# Fitting a minibinder to a Streptomyces ricin B lectin domain

A protein surface that mixes polar loops with nonpolar side chains poses a chemical problem: each binder residue must gain more from its partner than it gives up on leaving water. The site examined here, on a ricin B lectin domain-containing protein from Streptomyces, placed serines, histidines and arginines alongside a methionine and a tryptophan. All structures and binding effects below were predicted by computation rather than measured in a laboratory.

Target sequence: MRTSPTLPVAAAFLTAALALSSASPAQAASALRHKNVRSGYCLGMTSGHTTVSLISCRSNRTAWKAYAGTRVGGRTYYKLKNPASGVCLGVWHSSGAGGAGLAWGHCISTRDHSQLWRLKYIGRSSTYQIVNGHSGLCAGTRGSSTARNTPVVQGHCTTVTGSTRLWKKLSG

Starting binder, 77 residues: MAKVLKLSEEVKKELKEAIKKNEAVTVKIDGKEYSFEPAKSAAKSNHYVYKGYPKEENKKALAVLFDDGEVDVIVEE

Folding the sequences together gives this model.
């Protein structure tokens, strides 16, 4: 067949394909923090406990990197991994129940939807709900408390202004 | 499911030292030995992976040193 001025076309294609994939890692390395709108604290790993709670946004316990995009019910959900530890955000005992606490732990297969999350923005605002892929429930604070170290739990999703179930991004 | 282990001050010191030196470490927590090694999955690892108390269980364990100076050990149930 024709072999044009061809350094091996296959090698060129492989190089190009690798180049396309390599453009992502540095940009995807950015982690985000999820600031609770009402409290001003961030979603973070509780020291000494598997729970997730309202933590100072300055701590590397509050950094989360989205990866492993997975289709669930026609929408894309992501694993949220803490870069410092390599653990993932999930729900205690993979529960589907309202009131169940969010927990941090070993990252598991995307077939278990309890560690899958989606940011559902409210209209065109910068405010969003953090929706669990297993339960369909939204992250918020236990008892609507705004205090530091308040546990974060899953509950019915709401768009009511002033709810502790609304979040904003902070660059990490 | 994950469980965070309660650590003595002595175990905390051993883990922090080993993690800072990027060296393997064996510690005893609640009568059970854990051998931890540096994880290769994190670019800037403060995070160790349990490498074997093999016998009957394939449980995973992690040891993590955070920027608040606290170390946590988490075991997969």

Initially, binder strands 4 and 5 presented V64, F66 and I74 to target S85, M45 and W104, respectively. Binder D67 hydrogen-bonded to target N60, while binder D68 and D72 formed salt bridges with target R61. Each design was made from the running best and compared with it.

## Design 1: K3M

K3M was predicted to boost binding. In the binder's N-terminal loop, K3 had only grazed target T50, and methionine found no lasting partner. Elsewhere, binder N46 gained a hydrogen bond to the backbone of target A84, and binder D68 and D72 settled against target R61 and S47, respectively. The benefit may therefore have been indirect. M3 was carried forward.

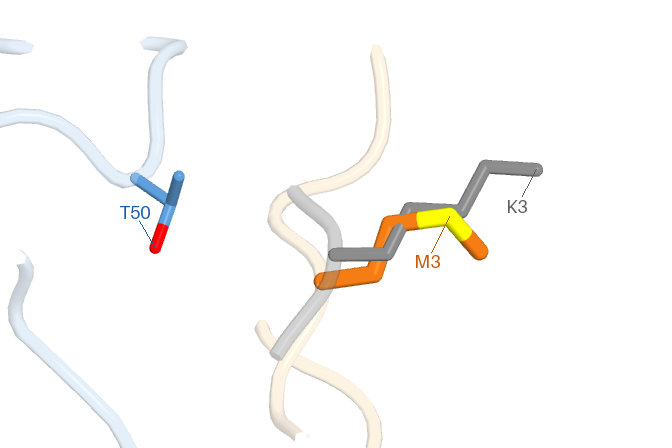
K3M is shown near target T50, with the old side chain gray, the new one orange and target residues blue. In every panel, a dashed line is a polar contact in that particular model; only those that persist from model to model count as bonds in the text.

## Design 2: V4T

With V4T, the modelled interaction got weaker. Binder V4, in the same loop, had rested against target G48, H49, T50 and W104. Threonine added a hydrogen bond to the G48 backbone but lost T50, and the packing recently gained by binder D68 and D72 disappeared. Since the two side chains are similar in size, the result suggested a preference for nonpolar surface here. Valine stayed.

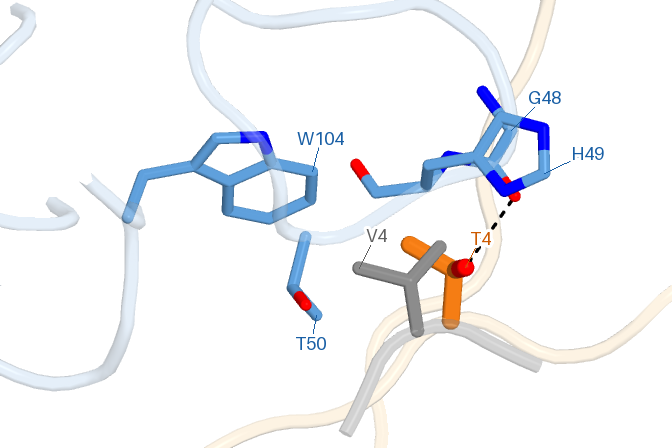
V4T is shown with target G48, H49, T50 and W104.

## Design 3: D72M

D72M scored above the running best. On binder strand 5, aspartate had touched target S47 and W104, hydrogen-bonded to the G48 backbone and paired with R61. Methionine gave up those polar bonds and lay against M45, S47 and W104. The pose shifted, bringing binder M3 onto target T50, W104 and G105, while some contacts of binder V4, N46 and L62 lapsed.

Burying a carboxylate carries a desolvation cost that even a salt bridge may not repay. A flexible, nonpolar side chain probably suited the surface beside target M45 and W104 better. This design became the running best.

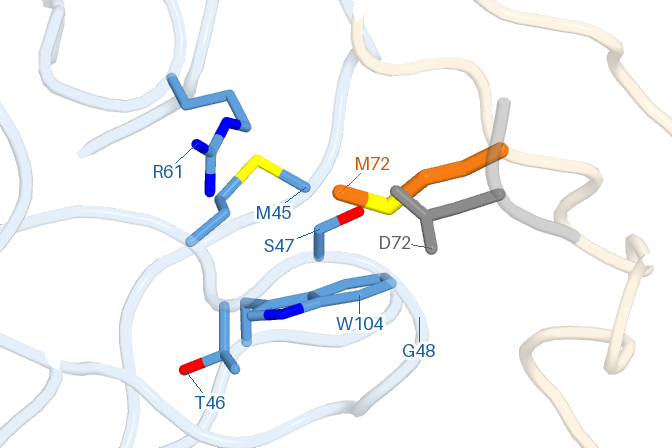
D72M is shown with target M45, T46, S47, G48, R61 and W104.

## Design 4: M72E

M72E was predicted to diminish binding sharply. Glutamate restored the bonds to target G48 and R61 and added a hydrogen bond to S47, but abandoned M45 and W104. Binder M3 also lost its packing. With both acids ranking below methionine, nonpolar contact appeared more valuable here than charge pairing. M72 was retained.

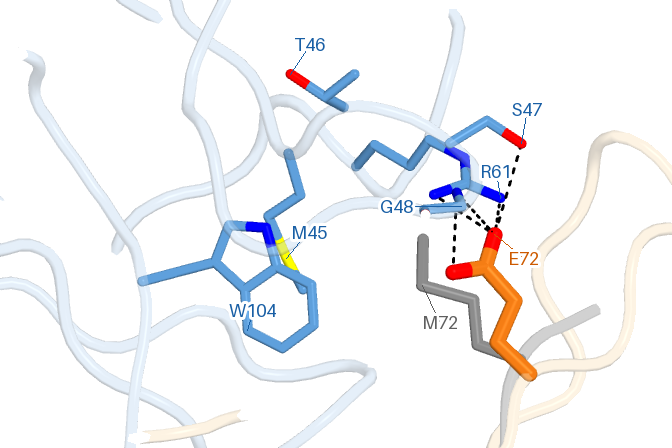
M72E is shown with target M45, T46, S47, G48, R61 and W104.

## Design 5: E77L

The predicted effect of E77L was neutral. The binder's terminal glutamate had leaned on target H106, whereas leucine engaged it through a backbone hydrogen bond. Binder A2 and E76 gained contacts nearby as M3 lost its own. This end of the interface seemed able to rearrange at little cost, and E77 remained.

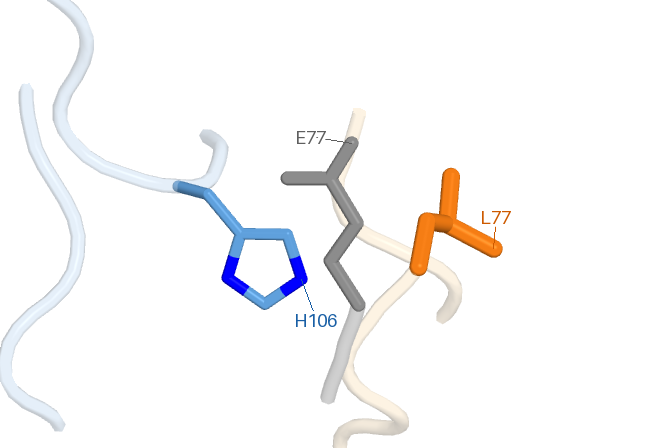
E77L is shown beside target H106.

## Design 6: F66Q

F66Q scored far below the running best. From binder strand 4, the phenyl ring had covered target M45, N60, R61, A84 and S85. In a shifted pose, glutamine hydrogen-bonded to the backbones of T46 and G48 and touched S47 and R61, while binder M3 lost its packing. The new bonds apparently could not replace a broad, flat, nonpolar surface. F66 was kept.

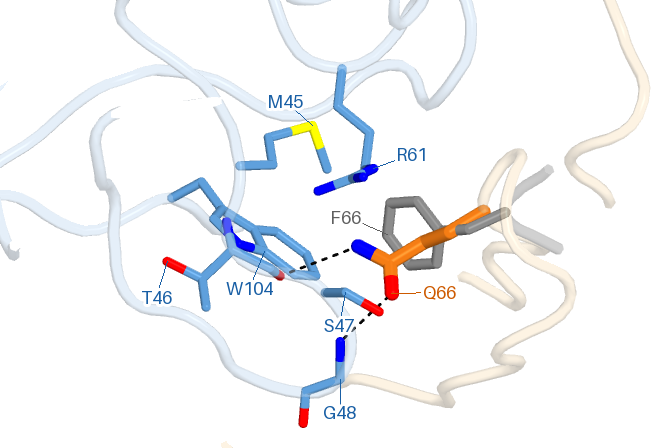
F66Q is shown with target M45, T46, S47, G48, R61 and W104, with the old binder laid onto the new pose.

## Design 7: S45F

S45F left predicted binding essentially unchanged. Neither side chain at this binder loop position held a steady contact with the target, although binder E77 gained a backbone hydrogen bond to target H106. The added ring presumably had nothing to bury itself against, and it was not adopted.

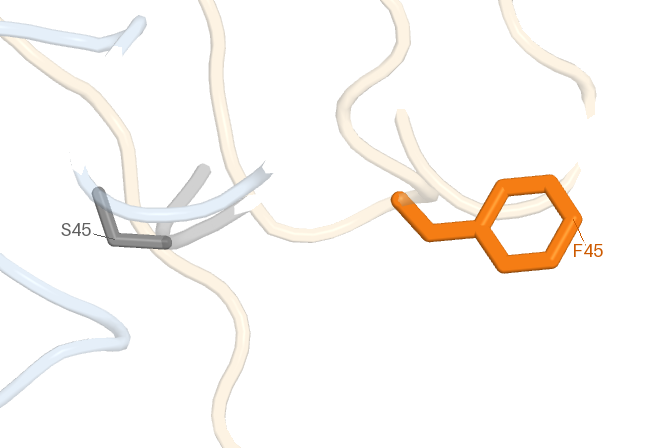
S45F is shown with the old binder laid onto the new pose and no target residue near enough to draw.

## Design 8: D67N

D67N was predicted to be harmless but no improvement. In the binder loop after strand 4, asparagine preserved aspartate's packing against target S59 and N60 and its hydrogen bonds to N60, adding one to the R58 backbone. Hydrogen-bonding geometry thus seemed to matter more than negative charge. The running best kept D67.

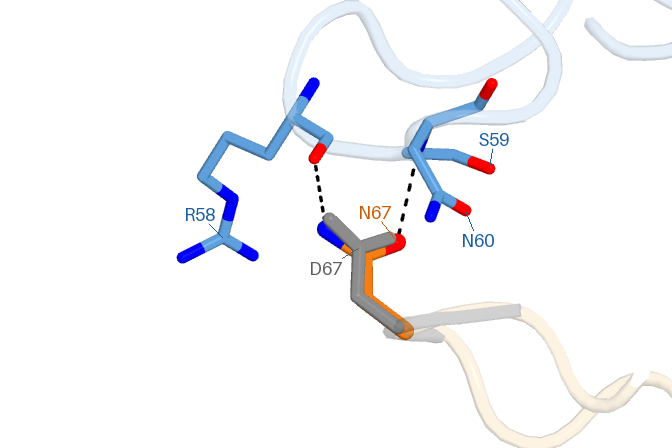
D67N is shown with target R58, S59 and N60.

## Design 9: I74E

For I74E, the predicted effect was strongly negative. Binder I74 on strand 5 had rested on target W104, but the glutamate variant could not be placed reliably, leaving its contacts unknown. A plausible cause was the exchange of a hydrophobic partner for a charge beside the indole ring. Isoleucine stayed.

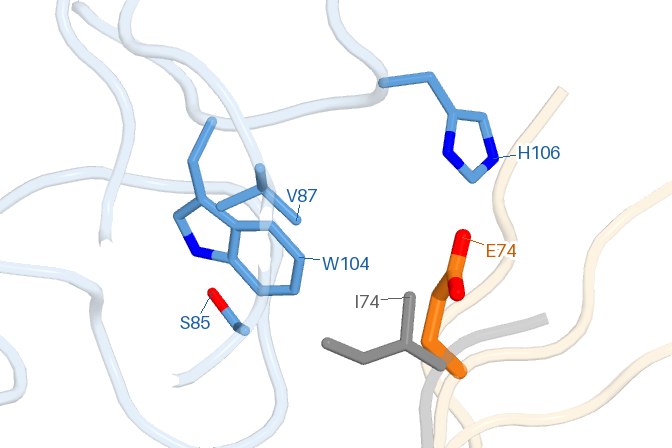
I74E is shown with target S85, V87, W104 and H106, with the variant laid onto the earlier design's pose.

## Design 10: E70Q

E70Q scored about level with the running best. Both side chains at this binder strand 5 position hydrogen-bonded to target S47 and packed against S47 and R61. Despite the neighboring arginine, the charge appeared dispensable. The mutation was not carried forward.

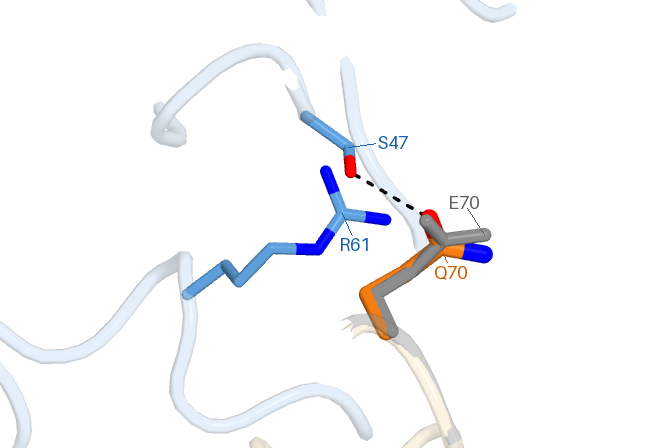
E70Q is shown with target S47 and R61, with the old binder laid onto the new pose.

## Design 11: F66W + D67T + E77P

Together, F66W + D67T + E77P were predicted to be harmful. Binder W66 kept the phenylalanine's partners and also reached target N82. Binder T67 hydrogen-bonded to target R58 and N60 but no longer packed against S59, while binder P77 still touched target H106. Binder E70 and M72 lost their packing against target R61 and M45, respectively. The larger ring may have displaced its neighbors, but no mutation could be blamed individually. All three were discarded.

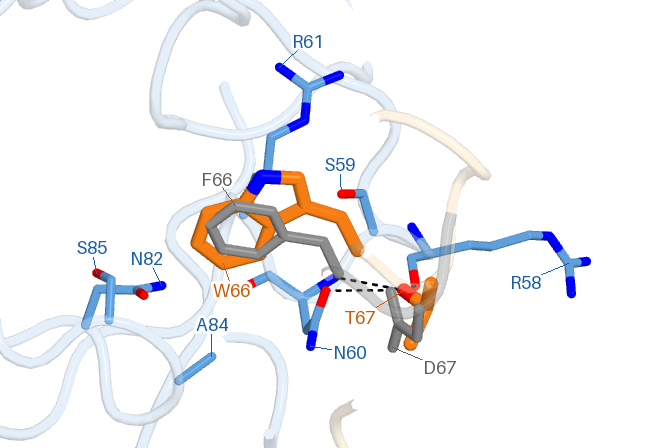
F66W and D67T are shown with target R58, S59, N60, R61, N82, A84 and S85.

## Design 12: S45E + N46D + M72D

The modelled interaction became much weaker with S45E + N46D + M72D. Neither new acid in the binder loop made steady target contact, whereas binder N46 had brushed target A84. Binder D72 recovered its bonds to target G48 and R61 and still touched W104, but lost M45 and S47. This agreed with the earlier results for acids at position 72, although the loop mutations may have contributed. None was kept.

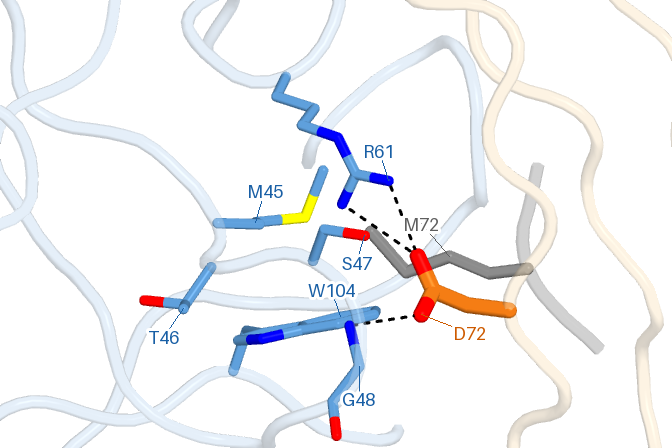
M72D is shown with target M45, T46, S47, G48, R61 and W104.

## Design 13: D68E

D68E was predicted to diminish binding greatly. Like aspartate, glutamate in this binder loop hydrogen-bonded to target S59, packed against it and formed a salt bridge with R61. Binder M3 lost contact with target W104, and binder D67 with target S59. These modest changes did not explain so large an effect, though the extra methylene may have strained the loop. D68 was retained.

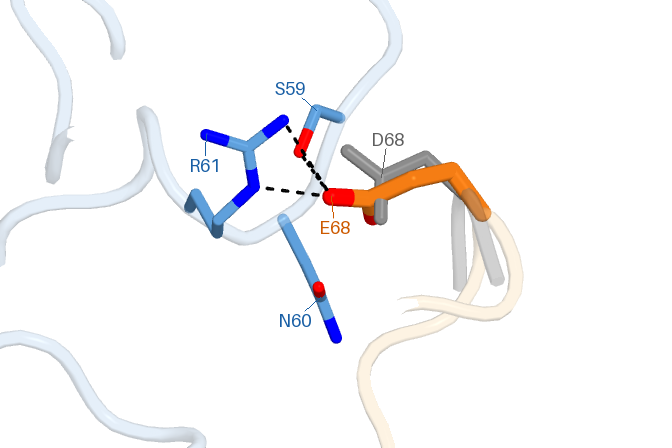
D68E is shown with target S59, N60 and R61.

## Design 14: V75T

V75T made no appreciable difference to predicted binding. This binder strand 5 residue hydrogen-bonded to target H106 through its backbone, which threonine did equally well. The side chain seemed to play little direct part, and valine remained.

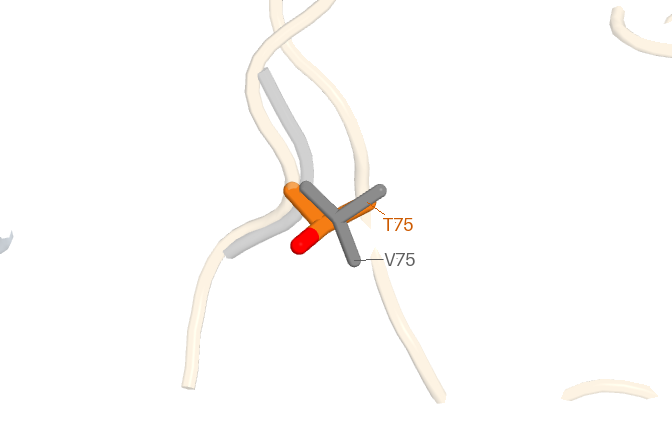
V75T is shown with no target residue near enough to draw.

## Design 15: H47G + P54N + V75M

H47G + P54N + V75M were jointly predicted to be helpful. Binder positions 47, in a loop, and 54, on strand 3, made no steady target contact before or after. Binder M75 simply preserved the backbone hydrogen bond to target H106. The contacts did not account for the gain, and no single mutation could be credited. All three were carried forward.

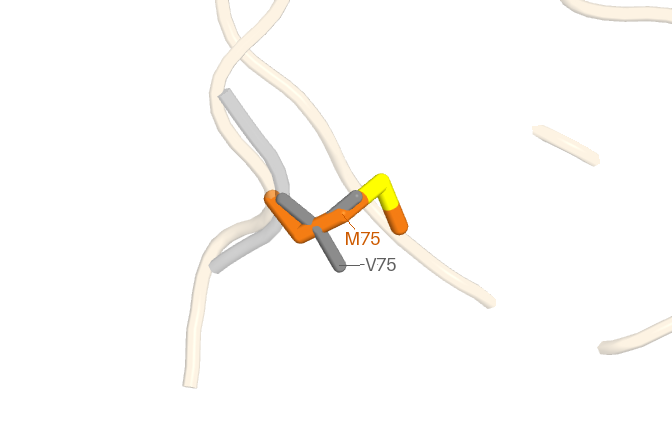
V75M is shown with no target residue near enough to draw.

## What the predictions favored

Design 15 was the best overall, carrying K3M + H47G + P54N + D72M + V75M. It scored far above the starting binder, and its interface was predicted with confidence.

Final binder: MAMVLKLSEEVKKELKEAIKKNEAVTVKIDGKEYSFEPAKSAAKSNGYVYKGYNKEENKKALAVLFDDGEVMVIMEE

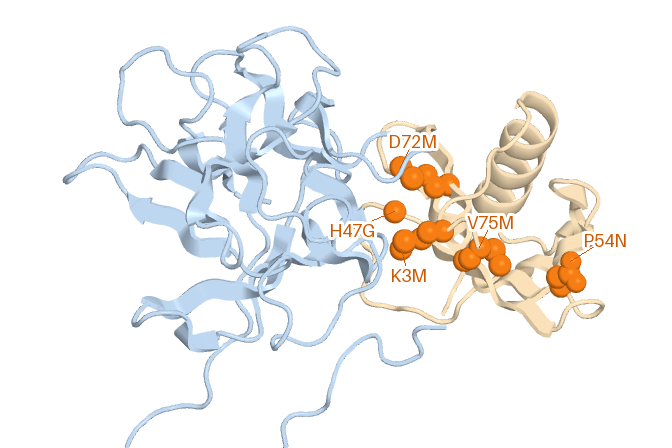
The final complex is shown with the target pale blue, the binder pale orange and side chains that differ from the start as orange spheres.

The predictions favored a nonpolar center over target M45 and W104: phenylalanine at binder position 66, methionine at 72, isoleucine at 74 and valine at 4. Methionine was also preferred to lysine at binder position 3, where it finally lay against target W104, G105 and H106.

Around this center, the models favored a precisely fitted polar rim. Binder position 68 called for the short aspartate to meet target S59 and R61. Binder positions 67 and 70 accepted either an acid or its amide for hydrogen bonding to target N60 and S47, respectively. Near target H106, binder positions 75 and 77 tolerated different side chains.

The changes to avoid, according to the predictions, were acids at binder positions 72 and 74, glutamine at 66, threonine at 4 and the longer acid at 68. In the center of this site, new hydrogen bonds and salt bridges were predicted to be a poor exchange for nonpolar packing.